# Designing a minibinder against a DUF1801 protein

The target is a DUF1801 domain-containing protein from Flavobacteriaceae.

Target sequence: MQKIYSVEEYLELNSHYADELTVLRNIIMSTELEETVKWSIPTYCLNGKNILGLGAFKNHFCLWFHQGVFLKDAHNLLVNAQENKTKAMRQMRFKTKADIKEAAKLCKRSYRESTCW

Starting binder: SREELEDRLLELRDEAKLVYVYMGMDLDEVSPRDRAARRRIRRVYRREDAPIQAEIAEVKAALARQ

Predicted starting complex, target first:
Amino acid sequence: MQKIYSVEEYLELNSHYADELTVLRNIIMSTELEETVKWSIPTYCLNGKNILGLGAFKNHFCLWFHQGVFLKDAHNLLVNAQENKTKAMRQMRFKTKADIKEAAKLCKRSYRESTCW
Amino acid sequence: SREELEDRLLELRDEAKLVYVYMGMDLDEVSPRDRAARRRIRRVYRREDAPIQAEIAEVKAALARQ
């Protein structure tokens, strides 16, 4: 159980994916989403609602889409890793930097959909 | 081996972290006043967490014997 208080701290503790997560972070920070930390992970909010999250693990990194069920997923990149738990959450898992390009599109679409909400 | 045990411990910590994160996300989607829904969510995730914590304890005990 790790308590962290900043995204910079999260990147330092997960340095093996820090560069990859920084690319995703910069894409997200180009929007009006507010950066915070929830559940010891970087979390991005709009109008009090969670929109996106970042995660690093031993052998992959990921992006959570809190309203992912409503996103058009033309490349089948989103998975419901929590099939038994929530209906809206979708996750995109990455192993390499090459996988990040479609994440940029989905991050910006997630933001646009949340502004209609 | 010691290296295998340390590697397994890191994997188990990832699994526990994921359970914790998903529980937090589920709790955040229900009203803080809906105590029944919140208790159900915590019970589900405690059931998933329990075997992970048991194996963590076993790996830590094995490492202590090294």

Each effect reported here is judged from a predicted interface, so structures and outcomes alike are computed, not measured.

## Mutant 1

Would changing the binder's aspartate 26 to glutamate make it bind better or worse than the starting design?

Result: Better, by prediction, and it becomes the incumbent, the design on which new substitutions are made. Asp26, in helix 1, only grazes the target's Lys85 and Thr86, while Glu26 rests against Lys85. The extra methylene may help the acid reach the lysine.

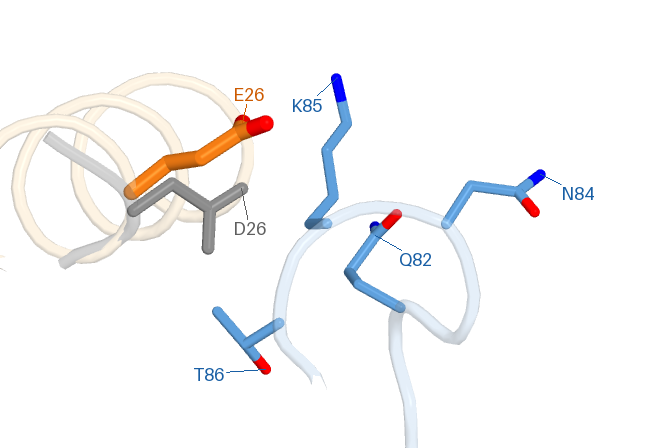
Aspartate 26 to glutamate, with the old side chain gray, the new one orange, and target Gln82, Asn84, Lys85 and Thr86 blue. Each close-up shows one of several predicted models, with close polar atoms joined by dashes; the text goes by what most predictions agree on, which may be fewer bonds.

## Mutant 2

I'm worried that changing arginine 33 to glutamate might wreck binding. Should I be?

Result: No, predicted binding is about the same, and the incumbent stays. Neither side chain at this binder loop position keeps hold of the target, which probably explains why reversing the charge is tolerated.

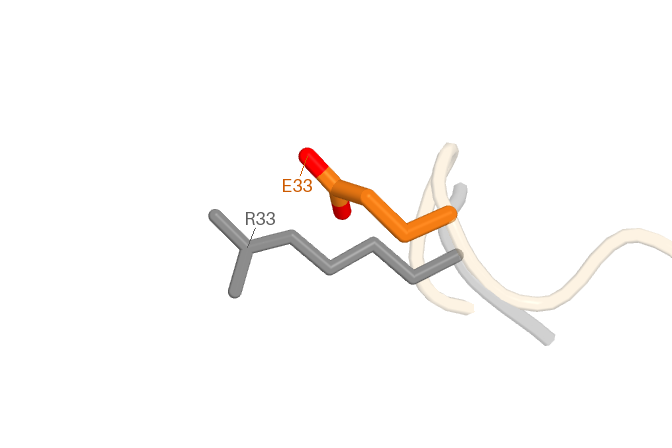
Arginine 33 to glutamate, with no target residue close enough to draw.

## Mutant 3

Is the tyrosine 22 to phenylalanine mutant worse at binding than the incumbent?

Result: Yes, it is predicted to be worse and is dropped. In helix 1, Tyr22 lies against target Trp64 and Gln82 and hydrogen-bonds to Trp64. Phe22 touches these plus Ala81, Lys85, Thr86 and Met89, but loses the bond. The hydroxyl seems to be worth more than the broader contact.

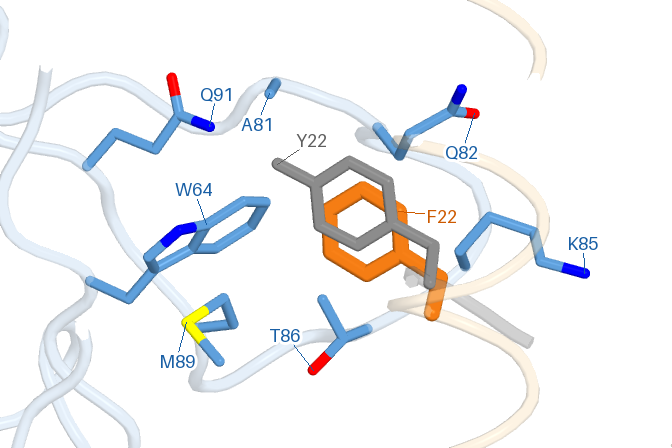
Tyrosine 22 to phenylalanine, among target residues including Trp64, Gln82 and Met89.

## Mutant 4

Would changing valine 21 to isoleucine strengthen or weaken binding?

Result: Predicted binding strengthens, making this the new incumbent. Both helix 1 side chains nestle against target Ile41 and Trp64, and isoleucine's extra carbon probably fills this hydrophobic patch better. The binder's Tyr45 also gains contact with target Lys85.

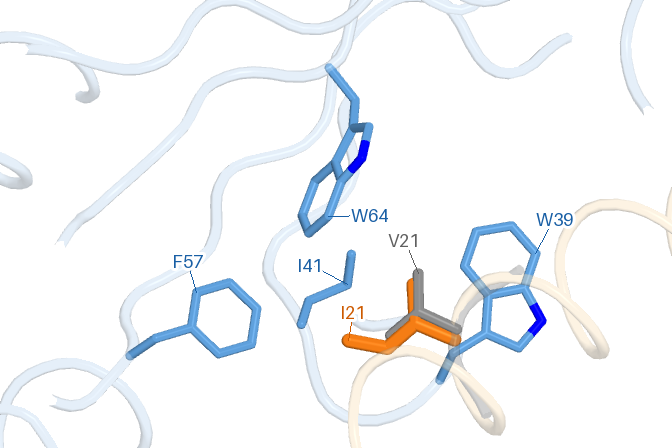
Valine 21 to isoleucine, beside target Trp39, Ile41, Phe57 and Trp64.

## Mutant 5

Should I worry about changing tyrosine 20 to valine?

Result: Yes, binding is predicted to worsen, so Tyr20 stays. Its ring reaches from helix 1 to target Met1 and Trp39, whereas Val20 makes no lasting contact, probably because it is too short. A new hydrogen bond from binder Tyr22 to target Gln91 does not appear to compensate.

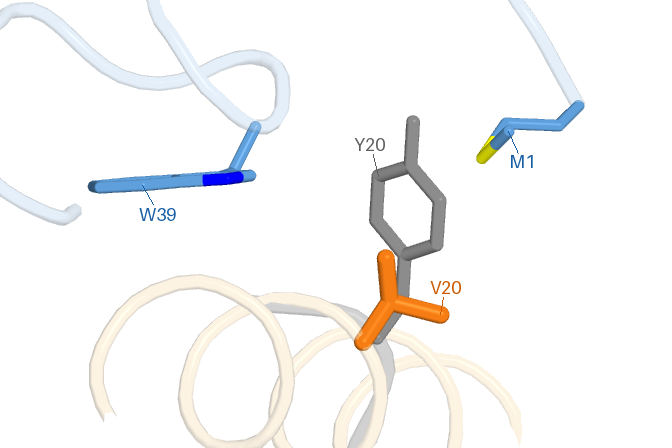
Tyrosine 20 to valine, beside target Met1 and Trp39.

## Mutant 6

Does changing isoleucine 21 to alanine make a poorer binder?

Result: Yes, a far poorer one in the prediction, and Ile21 is kept. Alanine gives up the packing against target Ile41 and Trp64 and only brushes Trp39 and Trp64, probably leaving a gap. The binder also loses Leu18's contact with target Phe57, Tyr22's hydrogen bond to Trp64 and Asp28's salt bridge to Lys38.

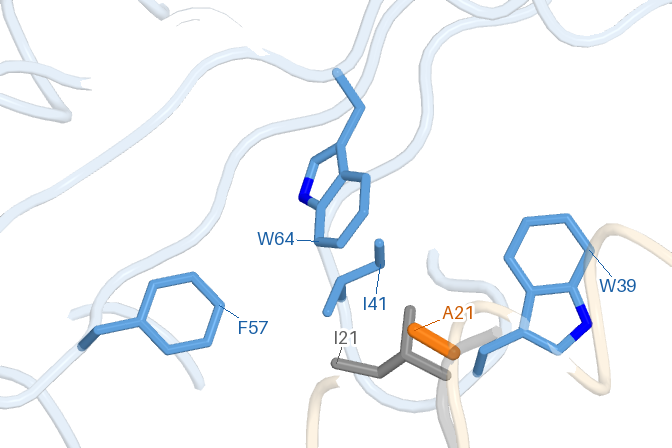
Isoleucine 21 to alanine, beside target Trp39, Ile41, Phe57 and Trp64.

## Mutant 7

Would the leucine 10 to glutamine mutant bind better or worse than the incumbent?

Result: Neither; predicted binding is similar, and Leu10 remains. Both helix 1 residues lie along target Lys58, suggesting that this contact does not need a fully hydrophobic side chain.

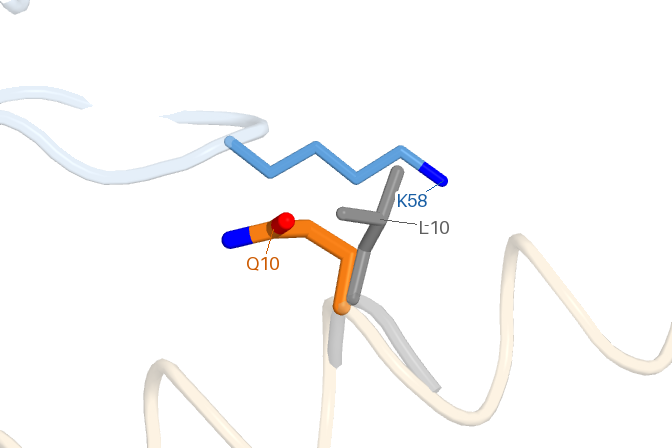
Leucine 10 to glutamine, beside target Lys58.

## Mutant 8

Is there reason to fear changing glutamate 26 to aspartate?

Result: No, predicted binding holds about level, and the incumbent keeps Glu26. That helix 1 residue now only skims target Lys85 and Thr86, so there may be little to lose when Asp26 falls out of contact. Glutamate's earlier advantage may depend on the surrounding sequence.

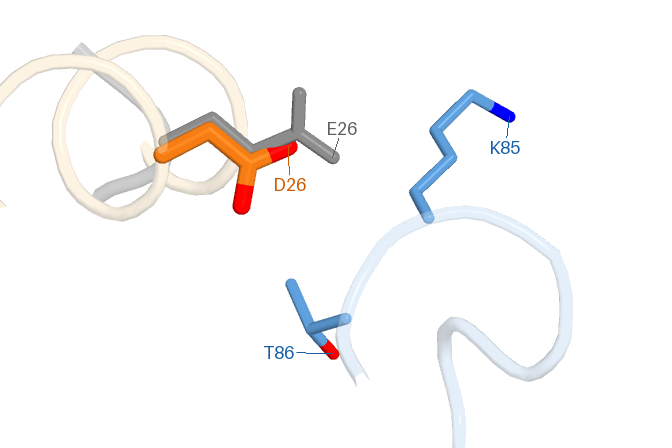
Glutamate 26 to aspartate, near target Lys85 and Thr86.

## Mutant 9

Is binding worse after changing lysine 17 to arginine and methionine 25 to phenylalanine?

Result: No, it is predicted to be better, and both helix 1 substitutions enter the incumbent. Arg17 touches target Met1, as lysine does. Phe25 keeps methionine's contacts with target Trp39, Trp64 and His66 and adds Ile41 and Met89. Binder Glu29 gains contact with target Thr86 and hydrogen bonds to the backbone of Lys87 and Ala88, although some polar contacts vanish elsewhere. A ring plausibly suits this aromatic pocket, but neither substitution is tested alone.

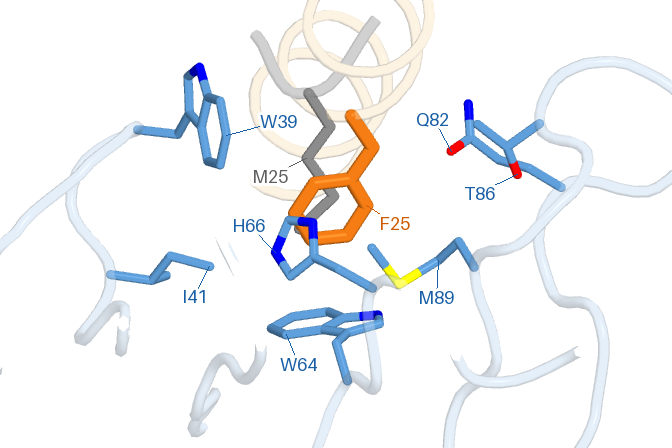
Methionine 25 to phenylalanine, among target residues including Trp39, Ile41, Trp64, His66 and Met89.

## Mutant 10

Would changing leucine 18 to asparagine and phenylalanine 25 to methionine help or hurt?

Result: Predicted binding is far worse, and the pair is discarded. In helix 1, Asn18 keeps leucine's contact with target Phe57, adds Trp64 and hydrogen-bonds to Gln91, while Met25 loses Ile41 and Met89. Binder Glu29 loses its bonds to the target backbone, and binder Glu48 its salt bridge to Lys85. Both a polar amide among aromatics and a less filled pocket could contribute.

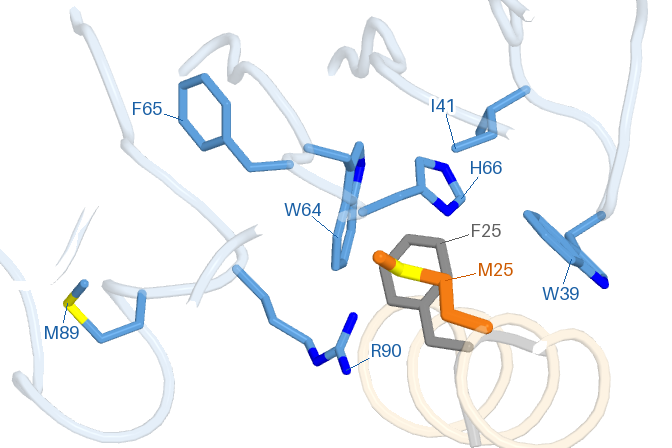
Phenylalanine 25 to methionine, among target residues including Trp39, Ile41, Trp64 and Met89.

## Mutant 11

I'm uneasy about changing aspartate 14 to leucine and glutamate 29 to leucine. Should I be?

Result: Yes, binding is predicted to be far worse, so both acids stay. In the incumbent's helix 1, Asp14 touches target Phe57 and hydrogen-bonds to the backbone of Lys58, while Glu29 bonds to that of Lys87 and Ala88. Leucine side chains cannot make such bonds. However, the mutant cannot be placed reliably on the target, so its contacts and each substitution's share are unknown.

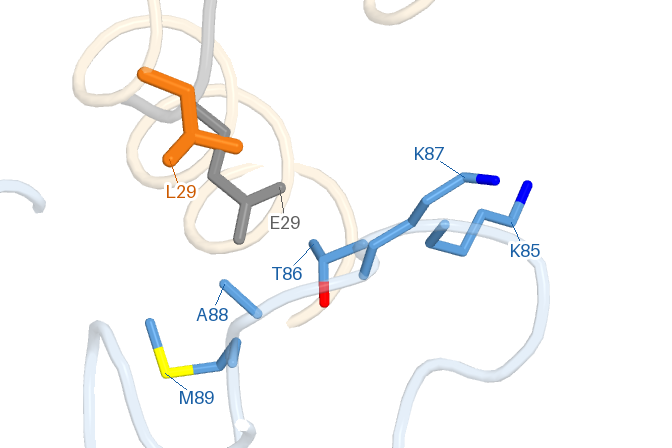
Glutamate 29 to leucine, near target residues Lys85 through Met89.

## Mutant 12

Does the binder fare worse with aspartate 7 to asparagine and isoleucine 21 to tryptophan?

Result: Yes, modelled binding weakens, and neither helix 1 substitution is kept. Asn7 trades a salt bridge with target Lys58 for a hydrogen bond. Trp21 retains target Ile41 and Trp64, adds Trp39 and Phe57, and bonds to Trp39's backbone. These added contacts do not explain the decline; the large ring may fit awkwardly, or the lost charge may contribute.

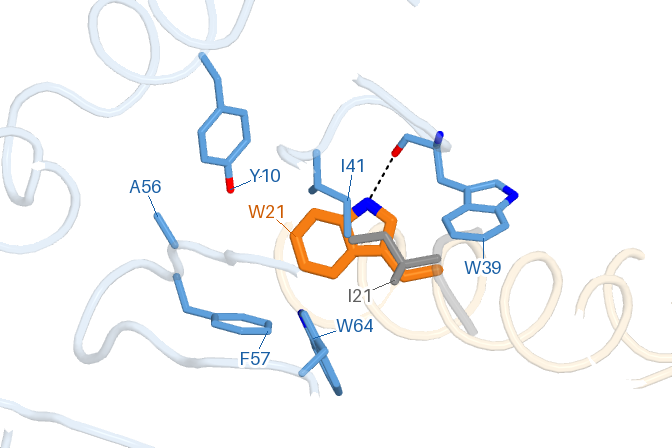
Isoleucine 21 to tryptophan, among target residues including Trp39, Ile41, Phe57 and Trp64.

## Mutant 13

Would aspartate 7 to glutamine with glutamate 26 to glutamine raise or lower affinity?

Result: Neither; expected affinity is about the same, and the incumbent stands. In helix 1, Gln7 loses the salt bridge and scarcely meets target Lys58. Gln26 still leans on target Lys85 but lacks the hydrogen bond Glu26 now makes to Gln82. Neither negative charge appears essential.

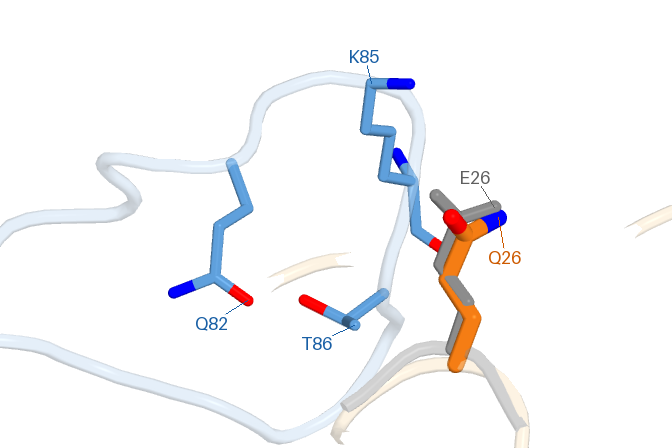
Glutamate 26 to glutamine, beside target Gln82, Lys85 and Thr86.

## Mutant 14

Should I be concerned that valine 19 to alanine might spoil binding?

Result: No, it seems to leave predicted binding alone, and Val19 stays. Although this position is in helix 1, neither residue engages the target consistently, so trimming it probably costs little.

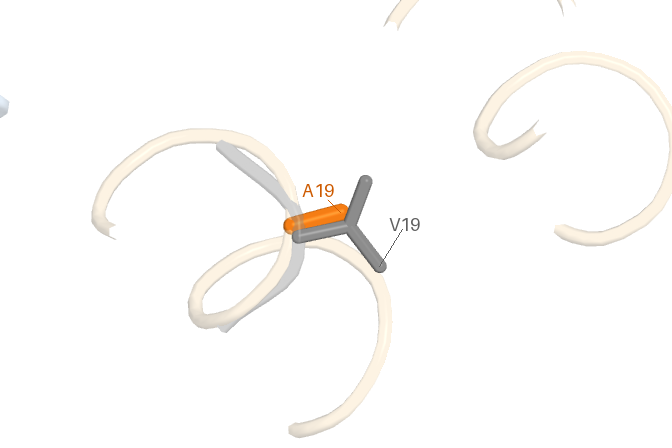
Valine 19 to alanine, with no target residue near enough to show.

## Mutant 15

Is a mutant combining aspartate 7 to glutamate and leucine 10 to tyrosine a weaker binder?

Result: No, it is predicted to be about equivalent, leaving the incumbent in place. Glu7 preserves the salt bridge to target Lys58, and Tyr10 takes over leucine's packing against it. The flexible lysine may adapt to different partners on helix 1.

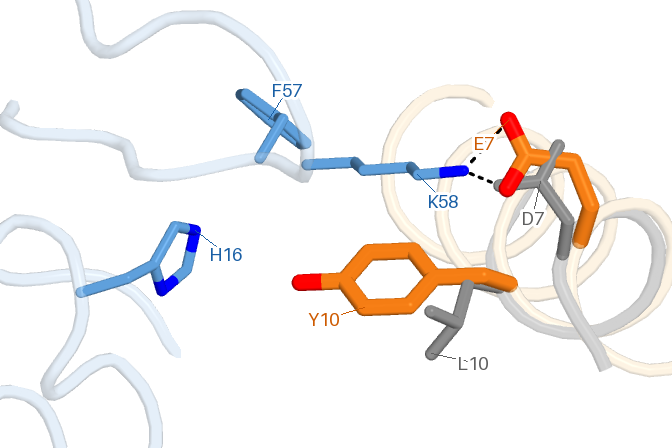
Aspartate 7 to glutamate and leucine 10 to tyrosine, near target His16, Phe57 and Lys58.

## Mutant 16

Would the phenylalanine 25 to serine mutant bind more or less tightly?

Result: Far less tightly, by prediction, so Phe25 stays in helix 1. Serine still touches target Trp39 and Met89 but loses Ile41, Trp64 and His66, probably leaving much of the pocket empty. Nearby, binder Glu26 loses target Lys85, and binder Glu29 loses Thr86 and its bond to Lys87.

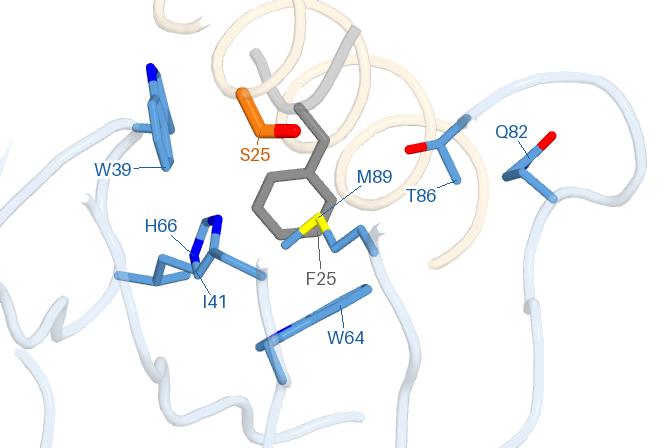
Phenylalanine 25 to serine, among target residues including Trp39, Ile41, Trp64 and His66.

## Mutant 17

Need I worry about pairing phenylalanine 25 to methionine with glutamate 29 to isoleucine?

Result: Yes, computed binding worsens, and the pair is dropped. In helix 1, Met25 loses target Ile41, while Ile29 only grazes Thr86 and forfeits the bonds to the backbone of Lys87 and Ala88. Either loss could matter, and new hydrogen bonds from binder Arg17 and Tyr22 do not seem to offset them.

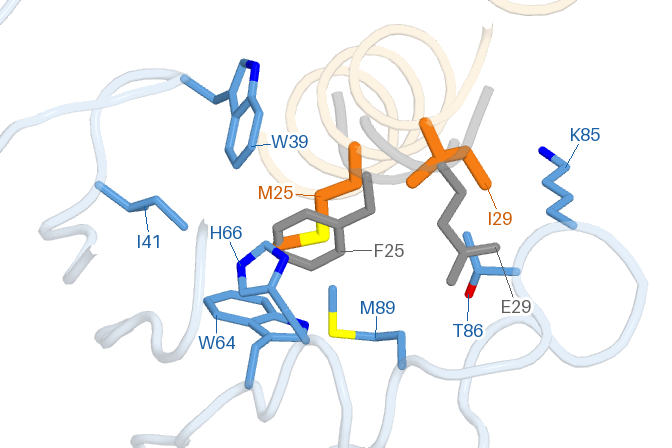
Phenylalanine 25 to methionine and glutamate 29 to isoleucine, near target residues including Trp39, Ile41, Trp64 and Thr86.

## Mutant 18

Is binding poorer with tyrosine 22 to phenylalanine and glutamate 26 to aspartate?

Result: Yes, it is predicted to be poorer, and the incumbent stands. Both helix 1 positions lose hydrogen bonds to target Gln82, in Tyr22's case a backbone bond. Phe22 keeps target Trp64 and Gln82 as neighbours and adds Ala81, while Asp26 hardly reaches Gln82 or Lys85. Binder Ile21 and Glu29 also lose contacts. The decline agrees with mutant 3, though Asp26 may contribute.

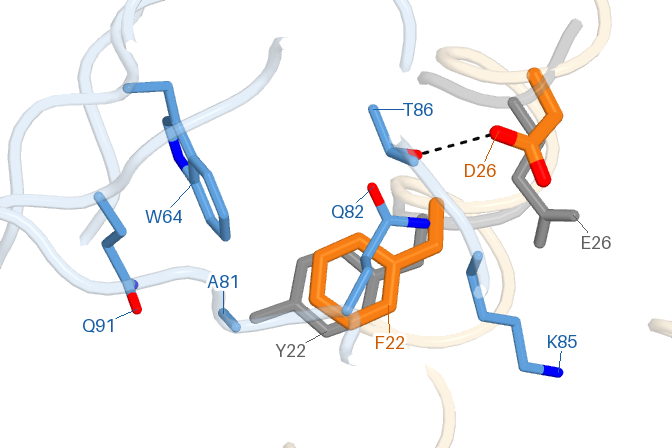
Tyrosine 22 to phenylalanine and glutamate 26 to aspartate, near target residues including Trp64, Gln82 and Lys85.

## What does this target want from a binder?

The best design is mutant 9, which carries lysine 17 to arginine, valine 21 to isoleucine, methionine 25 to phenylalanine and aspartate 26 to glutamate. It is predicted to bind far better than the start, with a confidently modelled interface.

Final binder: SREELEDRLLELRDEARLVYIYMGFELDEVSPRDRAARRRIRRVYRREDAPIQAEIAEVKAALARQ

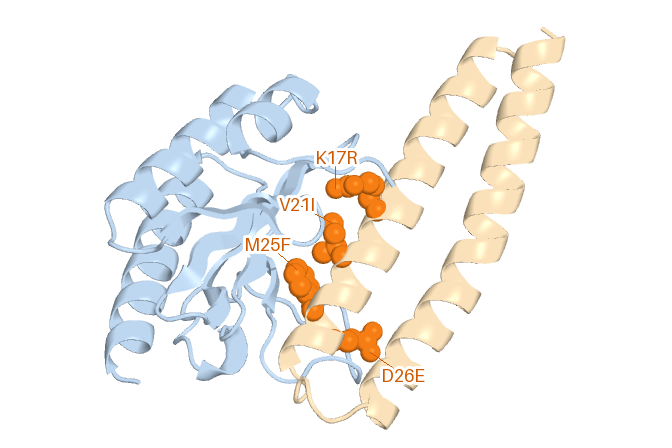
The final complex, with the target pale blue, the binder pale orange and side chains that differ from the start as orange spheres.

The predictions favor a helix that fills the hydrophobic surface around target Trp39, Ile41 and Trp64. On the binder, that means a medium-sized branched side chain at 21, ideally isoleucine, with phenylalanine at 25 and tyrosines at 20 and 22. They also favor keeping Leu18 against target Phe57, and Asp14 and Glu29 bonded to the target backbone, though that evidence comes from paired substitutions.

Binder positions 7, 10, 19 and 33 appear tolerant, and glutamate at 26 helps in only some settings. The predictions argue against shrinking residues 20, 21 or 25, removing Tyr22's hydroxyl and, less certainly, putting tryptophan at 21. Touching more of the target does not by itself improve predicted binding.